The surface this antibody covers is a largely polar stretch of an HTH arsR-type domain-containing protein from Verrucomicrobiota. It takes in neighboring helices, the loop between them, and a few residues from nearby strands and loops. The effects we discuss come from a model that predicts structures, so real binding may behave differently.

Here is the target: MPKIDCLPAMKALAEENRLRLMRLLLSGERSVNDLADATGMSQYNVSKHLRVLREAGLLTQEKQGQQRLYAIAPALAEHLADNASVLDLGCCQFDFKKLVS

And here is the starting antibody Fv: VH: EVQLQESGTELVKPGASVKISCKASGYTFTNYDMHWVKQRPEQGLEWIGYIKPRSGSAKYNEKFKVKATLTADQSSSTAYMQLNSLTSEDSAVYFCKRDIDEDTPFAYWGQGTTLTVSS VL: DIELTQSPSSLSASLGGKVTITCKASQDIEDILGWYQHKPGKGPRLLIHYADKLQPGIPSRFRGSGSGRDYSFSISNLEGGDIATYYCLQEFWGETFGGGTKLEIK

In silico complex, binder last:
């Protein structure tokens, strides 16, 4: 199980649009187009933010045909079973219910 | 091969409206947003906004929010931009531009539509 | 909205020379910045994406660099075919073009 590098992960989460995307992904796997529709962002804009989150170790990607599907990295997803709003990075926790905006 | 074919050159009078088309081929139209860009020699390139063909929703540069209306027709794989209440400031070349795909980051632009607004 | 301040607005340089164009964003845009070449009568041509990634088929004498808010673009070994207007474009939030740089070669 890979350990997440805390500083890159925190930097990746310190952006409004990436927090919106993470919130949507907490409840399950989404395609890029589903995320773009839900947020109003362009598909390319969503893809770039998802890449930042994936490269920080927060997400995994699977390409199915022309769709790209994203999900919370499996190691992190294990902790969501008991509290779906809390993302546990090991070094810290993000409670999405306690985020003001 | 991805291609974007815009409607032809338009000559219109002040106060009129015009609808510019951009027909897409060579890719799945609903997978990528379509952007519109205004080009004037002294003003350079200006982003107008994009249309999401999948949902029909659009995002606008605030400067163009009243001037432009962006739509798309999935059945014809065509994006449209309507410009209202035309003035000489709207005389420009207008480009459609497909959103870049992260995996194959090629830029695809239409050939440009020249709009001339004159009395 | 994100502003891009592109400098200079015009340049004159010699064949075989080198020029540098800068682009400063009003906020961190995380390298989501492209460089375009635009010649009259043609559509804009993407040269560099993601700040420093050269597009296929573009010669390596075109280079991009920078991060955060500060980005640079250079052309080495200038050729007559490089006469054009060059633009930076951010795609981090919406899109914003820089004001453009007209390049002349003497």
């Amino acid at each position: 199980m890979p350990k997440i590098d805390c500083l890159p992960a925190m930097k990746a989460l310190a952006e409004e649009n990436r927090l919106r995307l993470m919130r949507l992904l907490l409840s399950g796997e989404r395609s890029v187009n589903d995320l773009a529709d839900a947020t109003g962002m362009s598909q390319y804009n969503v893809s770039k933010h998802l890449r930042v989150l994936r490269e920080a170790g927060l997400l995994t990607q699977e390409k199915q045909g022309q769709q790209r599907l994203y999900a919370i990295a499996p190691a992190l997803a294990e902790h969501l079973a008991d509290n779906a709003s809390v993302l546990d990075l090991g070094c810290c926790q993000f409670d999405f219910k306690k985020l003001v905006s | 091969e991805v291609q974007l074919q815009e409607s032809g050159t338009e000559l219109v009078k002040p106060g009129a409206s015009v609808k510019i088309s951009c027909k897409a081929s060579g890719y799945t139209f609903t997978n990528y947003d379509m952007h519109w860009v205004k080009q004037r020699p002294e003003q350079g390139l200006e982003w107008i906004g994009y249309i999401k063909p999948r949902s029909g929703s659009a995002k606008y540069n605030e400067k163009f929010k009243v001037k432009a209306t962006l739509t798309a027709d999935q059945s014809s794989s065509t994006a449209y931009m309507q410009l209202n209440s035309l003035t000489s400031e709207d005389s420009a070349v207008y480009f459609c531009k497909r959103d870049i795909d992260e995996d194959t980051p090629f830029a695809y632009w239409g050939q440009g539509t020249t709009l001339t607004v004159s009395s | 909205d994100i502003e891009l301040t592109q400098s200079p607005s015009s340049l004159s340089a010699s064949l075989g020379g080198k020029v540098t164009i800068t682009c400063k964003a009003s906020q961190d845009i995380e390298d989501i910045l492209g460089w375009y070449q635009h010649k009259p009568g043609k559509g804009p041509r993407l040269l560099i994406h993601y700040a420093d990634k050269l597009q296929p088929g573009i010669p390596s004498r075109f280079r991009g660099s920078g991060s955060g808010r500060d980005y640079s673009f250079s052309i080495s070994n200038l050729e007559g075919g490089d006469i054009a207007t060059y633009y930076c474009l951010q795609e981090f939030w919406g899109e914003t073009f820089g004001g453009g740089t007209k390049l002349e070669i003497k």

Numbering is sequential along each chain, with antibody residues marked heavy or light. The heavy loops meet the target around N33 to R51 and reach Q66 and R68, while the light loops lie near target E15, R18 and N45 to H49. Each step is compared with the template, the best design up to that point.

## Step 1: Heavy 33 and 57

We begin with heavy D33T and heavy S57I, and the pair ranks far lower. In the template, heavy D33 rests against target S42 and hydrogen bonds to the backbone of Q43, while heavy S57 has no lasting contact. The variant cannot be placed reliably, so we cannot assign the loss to either substitution.

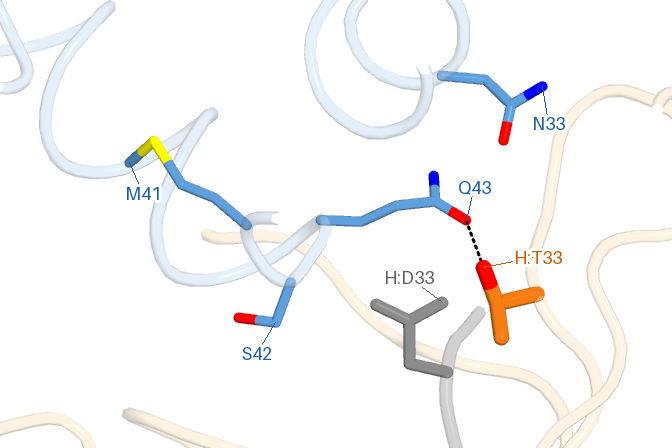
Heavy D33T is shown near target S42 and Q43, with the old side chain gray, the new one orange and target residues blue. These views use one predicted model apiece and draw its polar contacts as dashes; the discussion ignores those that don't recur across predictions.

## Step 2: Heavy 52 and light 92

Heavy K52L with light F92Y is computed to be unfavorable. The lysine lies over target G40 and bonds to the M41 backbone, which a leucine side chain cannot do. Light F92 touches target E15 and H49. With the variant's position uncertain, the cause stays open.

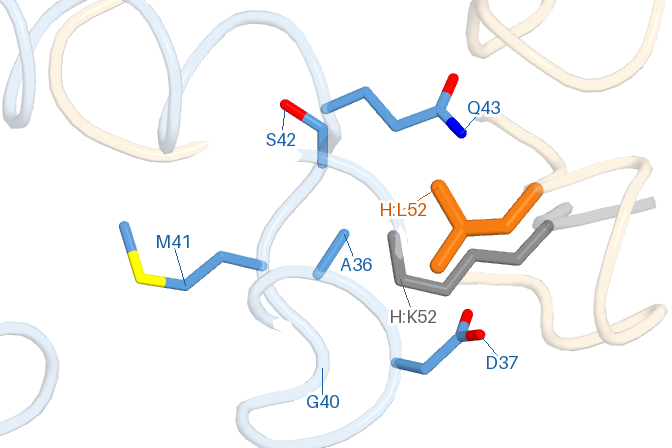
Heavy K52L appears beside target A36, G40 and M41.

## Step 3: Heavy 33 and light 30

Next come heavy D33Y and light E30D, which are predicted to diminish binding sharply. A tyrosine may be too bulky beside target S42 and Q43, and the shorter acid may struggle to keep light E30's salt bridge to target R18. No dependable complex emerges to test either idea.

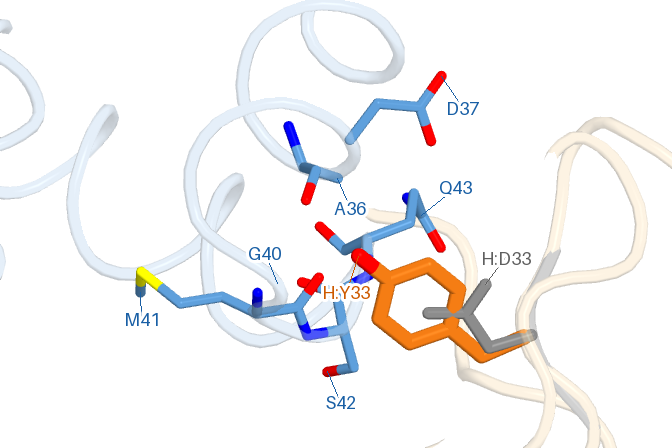
Heavy D33Y is laid onto the earlier design's pose, near target S42 and Q43.

## Step 4: Heavy 31, 32 and 55

Combining heavy N31H, Y32P and S55Y ranks much lower. Originally, heavy N31 hydrogen bonds to target N33 and Q66, heavy Y32 leans on Q43, and heavy S55 just grazes D37. Proline could distort the first heavy loop, but the new arrangement is too uncertain to tell.

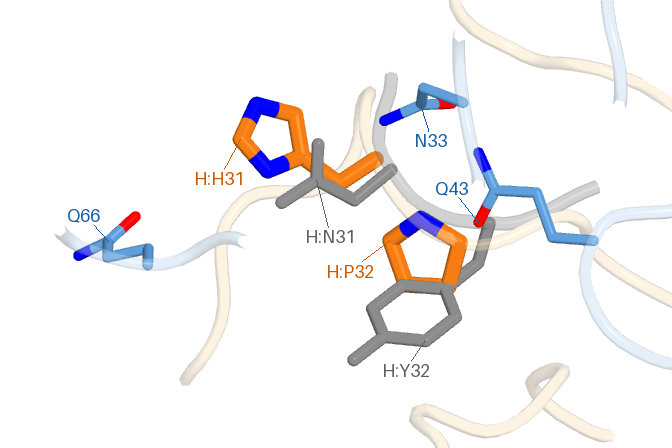
Heavy N31H and Y32P are drawn with target N33, Q43 and Q66.

## Step 5: Heavy 32 and 102

With heavy Y32V and E102L, we expect greatly reduced affinity. Heavy E102 lies along target S47, K48 and R51 and forms a salt bridge with R51. Leucine cannot answer that charge, and valine offers target Q43 less surface than tyrosine. Either could matter, though the model finds no convincing placement.

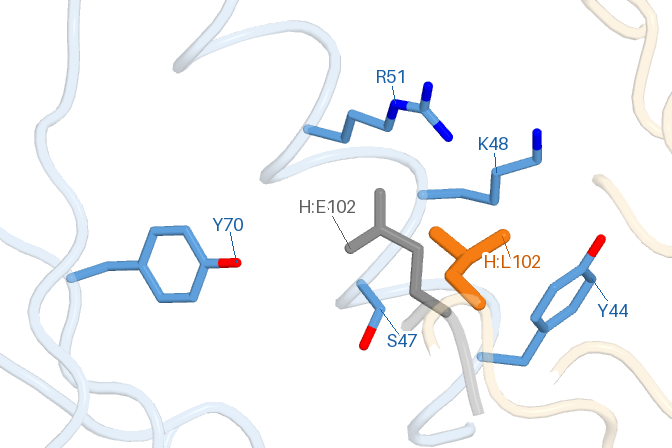
Heavy E102L is shown with target S47, K48 and R51.

## Step 6: Heavy 52 and light 50

Heavy K52T and light Y50S together rank lower. Both shorten side chains that touch the target, the lysine at G40 and M41 and the tyrosine at K48. Lost reach is a plausible explanation, but the binding geometry is again unresolved.

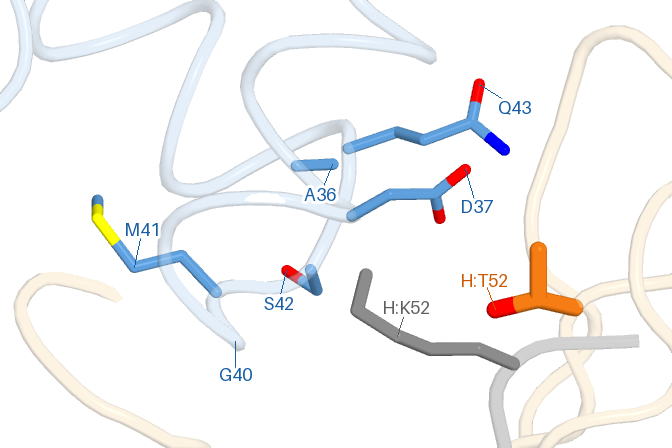
Heavy K52T appears near target G40 and M41.

## Step 7: Light 32 and 92

Now we take light I32F with light F92Y, a pair predicted to boost binding strongly. Where isoleucine touched only target K48, phenylalanine covers H49 too. The tyrosine keeps the old contacts with target E15 and H49 and the backbone bond to N45, and adds a hydrogen bond to E15.

A broader ring and a well-placed hydroxyl both seem to suit this patch, although we cannot divide the credit. Light F92Y also appeared in step 2, so its company evidently matters. Both substitutions enter the template.

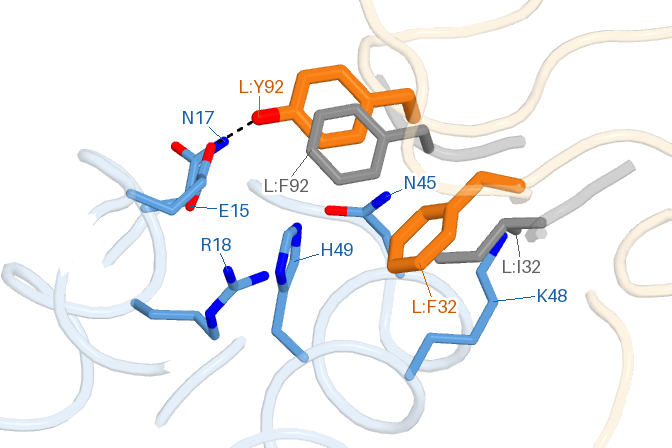
Light F92Y and I32F are drawn with target E15, N45, K48 and H49.

## Step 8: Light 31 and 93

Light D31N plus light W93T is computed to be favorable. Light 31 has no persistent target contact before or after. The tryptophan only brushes target N17 and M41 in this template, and threonine makes no stable contact. The contacts do not explain the gain, but both substitutions are carried forward.

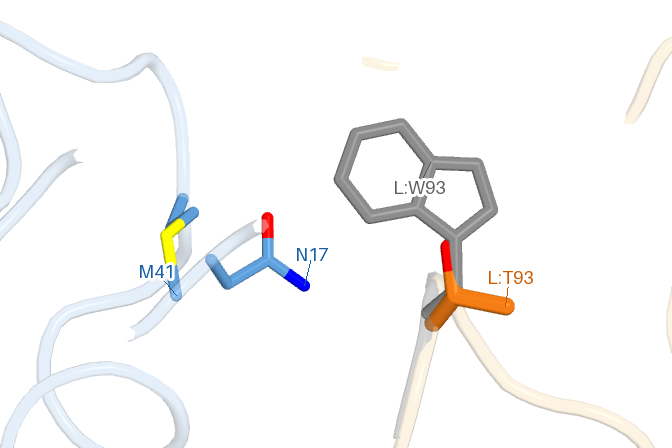
Light W93T is shown near target N17 and M41.

## Step 9: Heavy 28 and 55

Heavy T28Q and S55R leave the ranking essentially unchanged. Glutamine gives up the threonine's hydrogen bond to target Q66. Arginine settles against target D37, though without a salt bridge, and some contacts elsewhere disappear, including heavy D33's bond to the Q43 backbone. Gains and losses may cancel, and we keep the template.

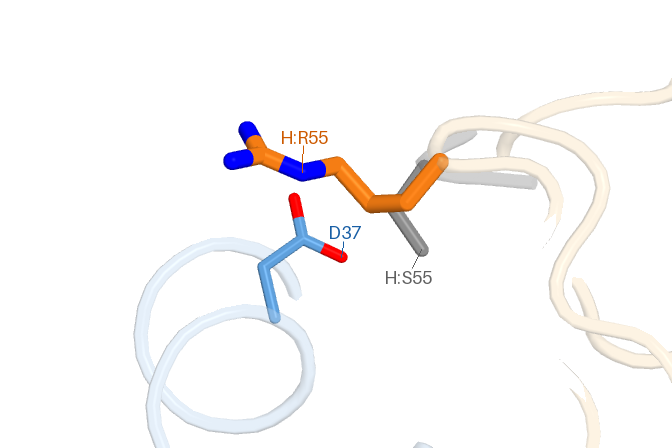
Heavy S55R appears beside target D37.

## Step 10: Heavy 52 and 99

The combination of heavy K52L and D99E is expected to reduce affinity. Leucine still covers target A36 and G40 but loses the bond to the M41 backbone. Heavy D99 had hydrogen bonded to target S42, Q43 and the backbone of Q43 and Y44, whereas glutamate here merely rests against Y44. Heavy E102 gains a salt bridge to target R68, apparently too little to offset the lost bonds.

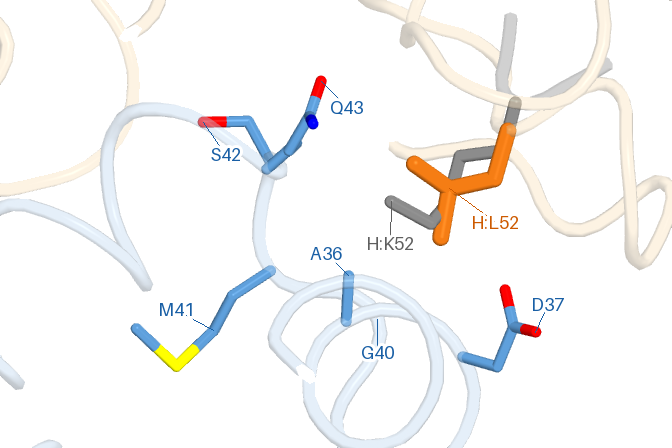
Heavy K52L is drawn with target A36, G40 and M41.

## Step 11: Heavy 54 and light 32

For heavy R54H with light F32P, the computed effect is strongly unfavorable. Histidine hydrogen bonds to target D37 but does not replace the arginine's salt bridges to D34 and D37. Proline abandons target K48 and H49 and scarcely reaches N45. Light E30 also ends up close to target E15, acid against acid. Both chains thus lose what look like useful anchors.

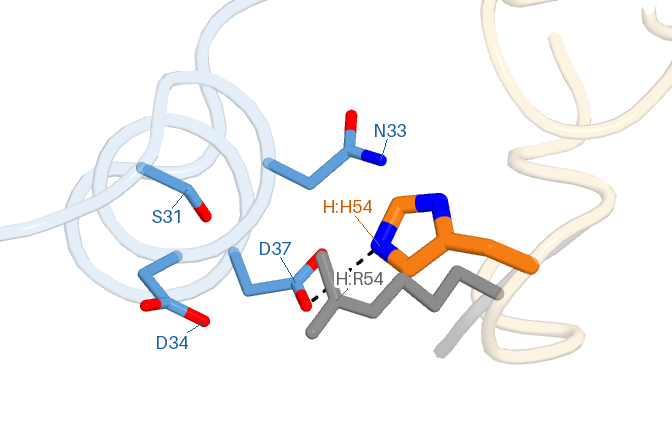
Heavy R54H is shown with target N33, D34 and D37.

## Step 12: Heavy 54 and 99, light 91

Heavy R54S, heavy D99Y and light E91N rank far below the template. Serine loses touch with the target's acidic helix. Tyrosine bonds to target S47 but forfeits the hydrogen bonds along S42 to Y44. Asparagine stays against target K48 without the glutamate's salt bridge or the backbone bonds to N45 and K48. The antibody shifts on the target, perhaps because so many polar attachments go at once.

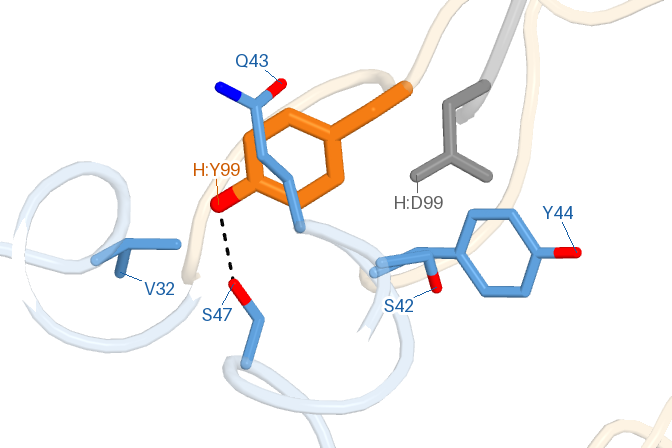
Heavy D99Y appears among target S42, Q43, Y44 and S47.

## Step 13: Light 32 and 92

Light F32I and Y92L are predicted to diminish binding substantially. Isoleucine no longer reaches target H49, and leucine keeps H49 and the backbone bond to N45 but lets go of E15. Nearby, light E91 loses its salt bridge to target K48. Read alongside step 7, this suggests that the patch prefers aromatic rings to smaller aliphatic groups.

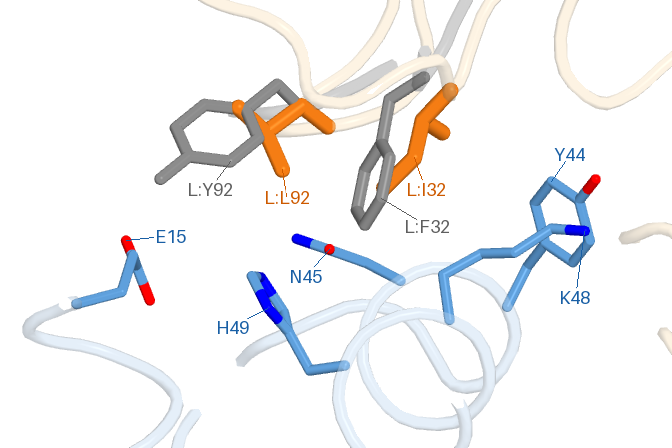
Light Y92L and F32I are drawn with target E15, N45, K48 and H49.

## Step 14: Heavy 33, 52 and 99

Here we combine heavy D33T, K52L and D99E, and they are expected to enhance affinity. Threonine keeps the aspartate's contacts and adds hydrogen bonds to target Q43. Leucine spreads over target A36, G40 and S42. Glutamate now bonds to target S42 and the backbone of Q43 and Y44, and heavy T30 and S55 gain bonds to target Q43 and D37, respectively.

The only difference from step 10 is heavy D33T, so it makes the difference in this background, despite its poor showing with heavy S57I in step 1. Perhaps, with the lysine gone, a neutral residue at heavy 33 relieves crowding of negative charge and lets the glutamate settle. All three join the template.

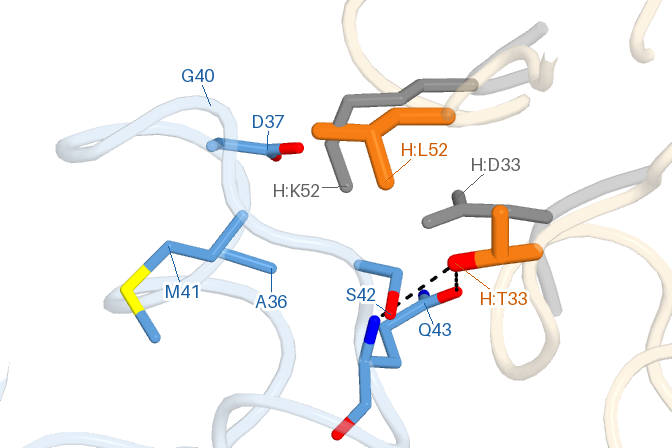
Heavy K52L and D33T are shown with target A36, G40, S42 and Q43.

## Step 15: Heavy 31 and 99, light 91

Heavy N31R, heavy E99W and light E91V are computed to be highly unfavorable. The template's asparagine bonds to target N33, heavy E99 holds the S42 to Y44 segment, and light E91 pairs with K48. Tryptophan and valine cannot reproduce those acidic interactions, a plausible cost, although no trustworthy complex is obtained.

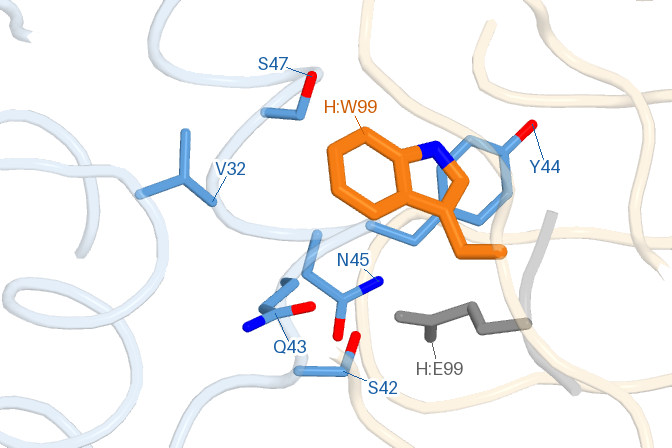
Heavy E99W appears near target S42, Q43 and Y44.

## The resulting design

The best design is the one from step 14, which ranks far higher than the start. It carries heavy D33T, K52L and D99E, with light D31N, I32F, F92Y and W93T.

Its sequence is: VH: EVQLQESGTELVKPGASVKISCKASGYTFTNYTMHWVKQRPEQGLEWIGYILPRSGSAKYNEKFKVKATLTADQSSSTAYMQLNSLTSEDSAVYFCKREIDEDTPFAYWGQGTTLTVSS VL: DIELTQSPSSLSASLGGKVTITCKASQDIENFLGWYQHKPGKGPRLLIHYADKLQPGIPSRFRGSGSGRDYSFSISNLEGGDIATYYCLQEYTGETFGGGTKLEIK

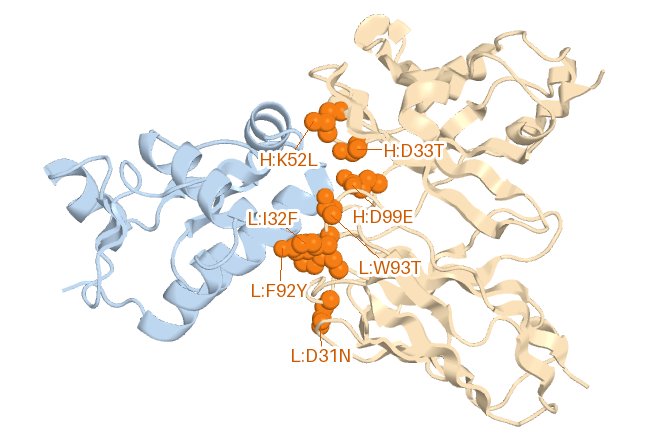
The final complex has the target in pale blue, the antibody in pale orange and the side chains that differ from the start as orange spheres.

So what does this target want? The predictions favor close hydrogen bonding along target S42 to Y44, supplied by threonine at heavy 33 and an acid at heavy 99, with leucine at heavy 52 covering A36 and G40. These work as a set. Aromatic rings at light 32 and 92 suit target K48 and H49, with the tyrosine hydroxyl reaching E15.

Around that core, the favored designs match charges: arginine at heavy 54 faces target D34 and D37, while acids at heavy 102, heavy 103, light 30 and light 91 meet target R51, R68, R18 and K48, respectively. The predictions argue against bulky rings at heavy 33 or 99, prolines at heavy or light 32, and losing those salt bridges, though each was tested only in combination.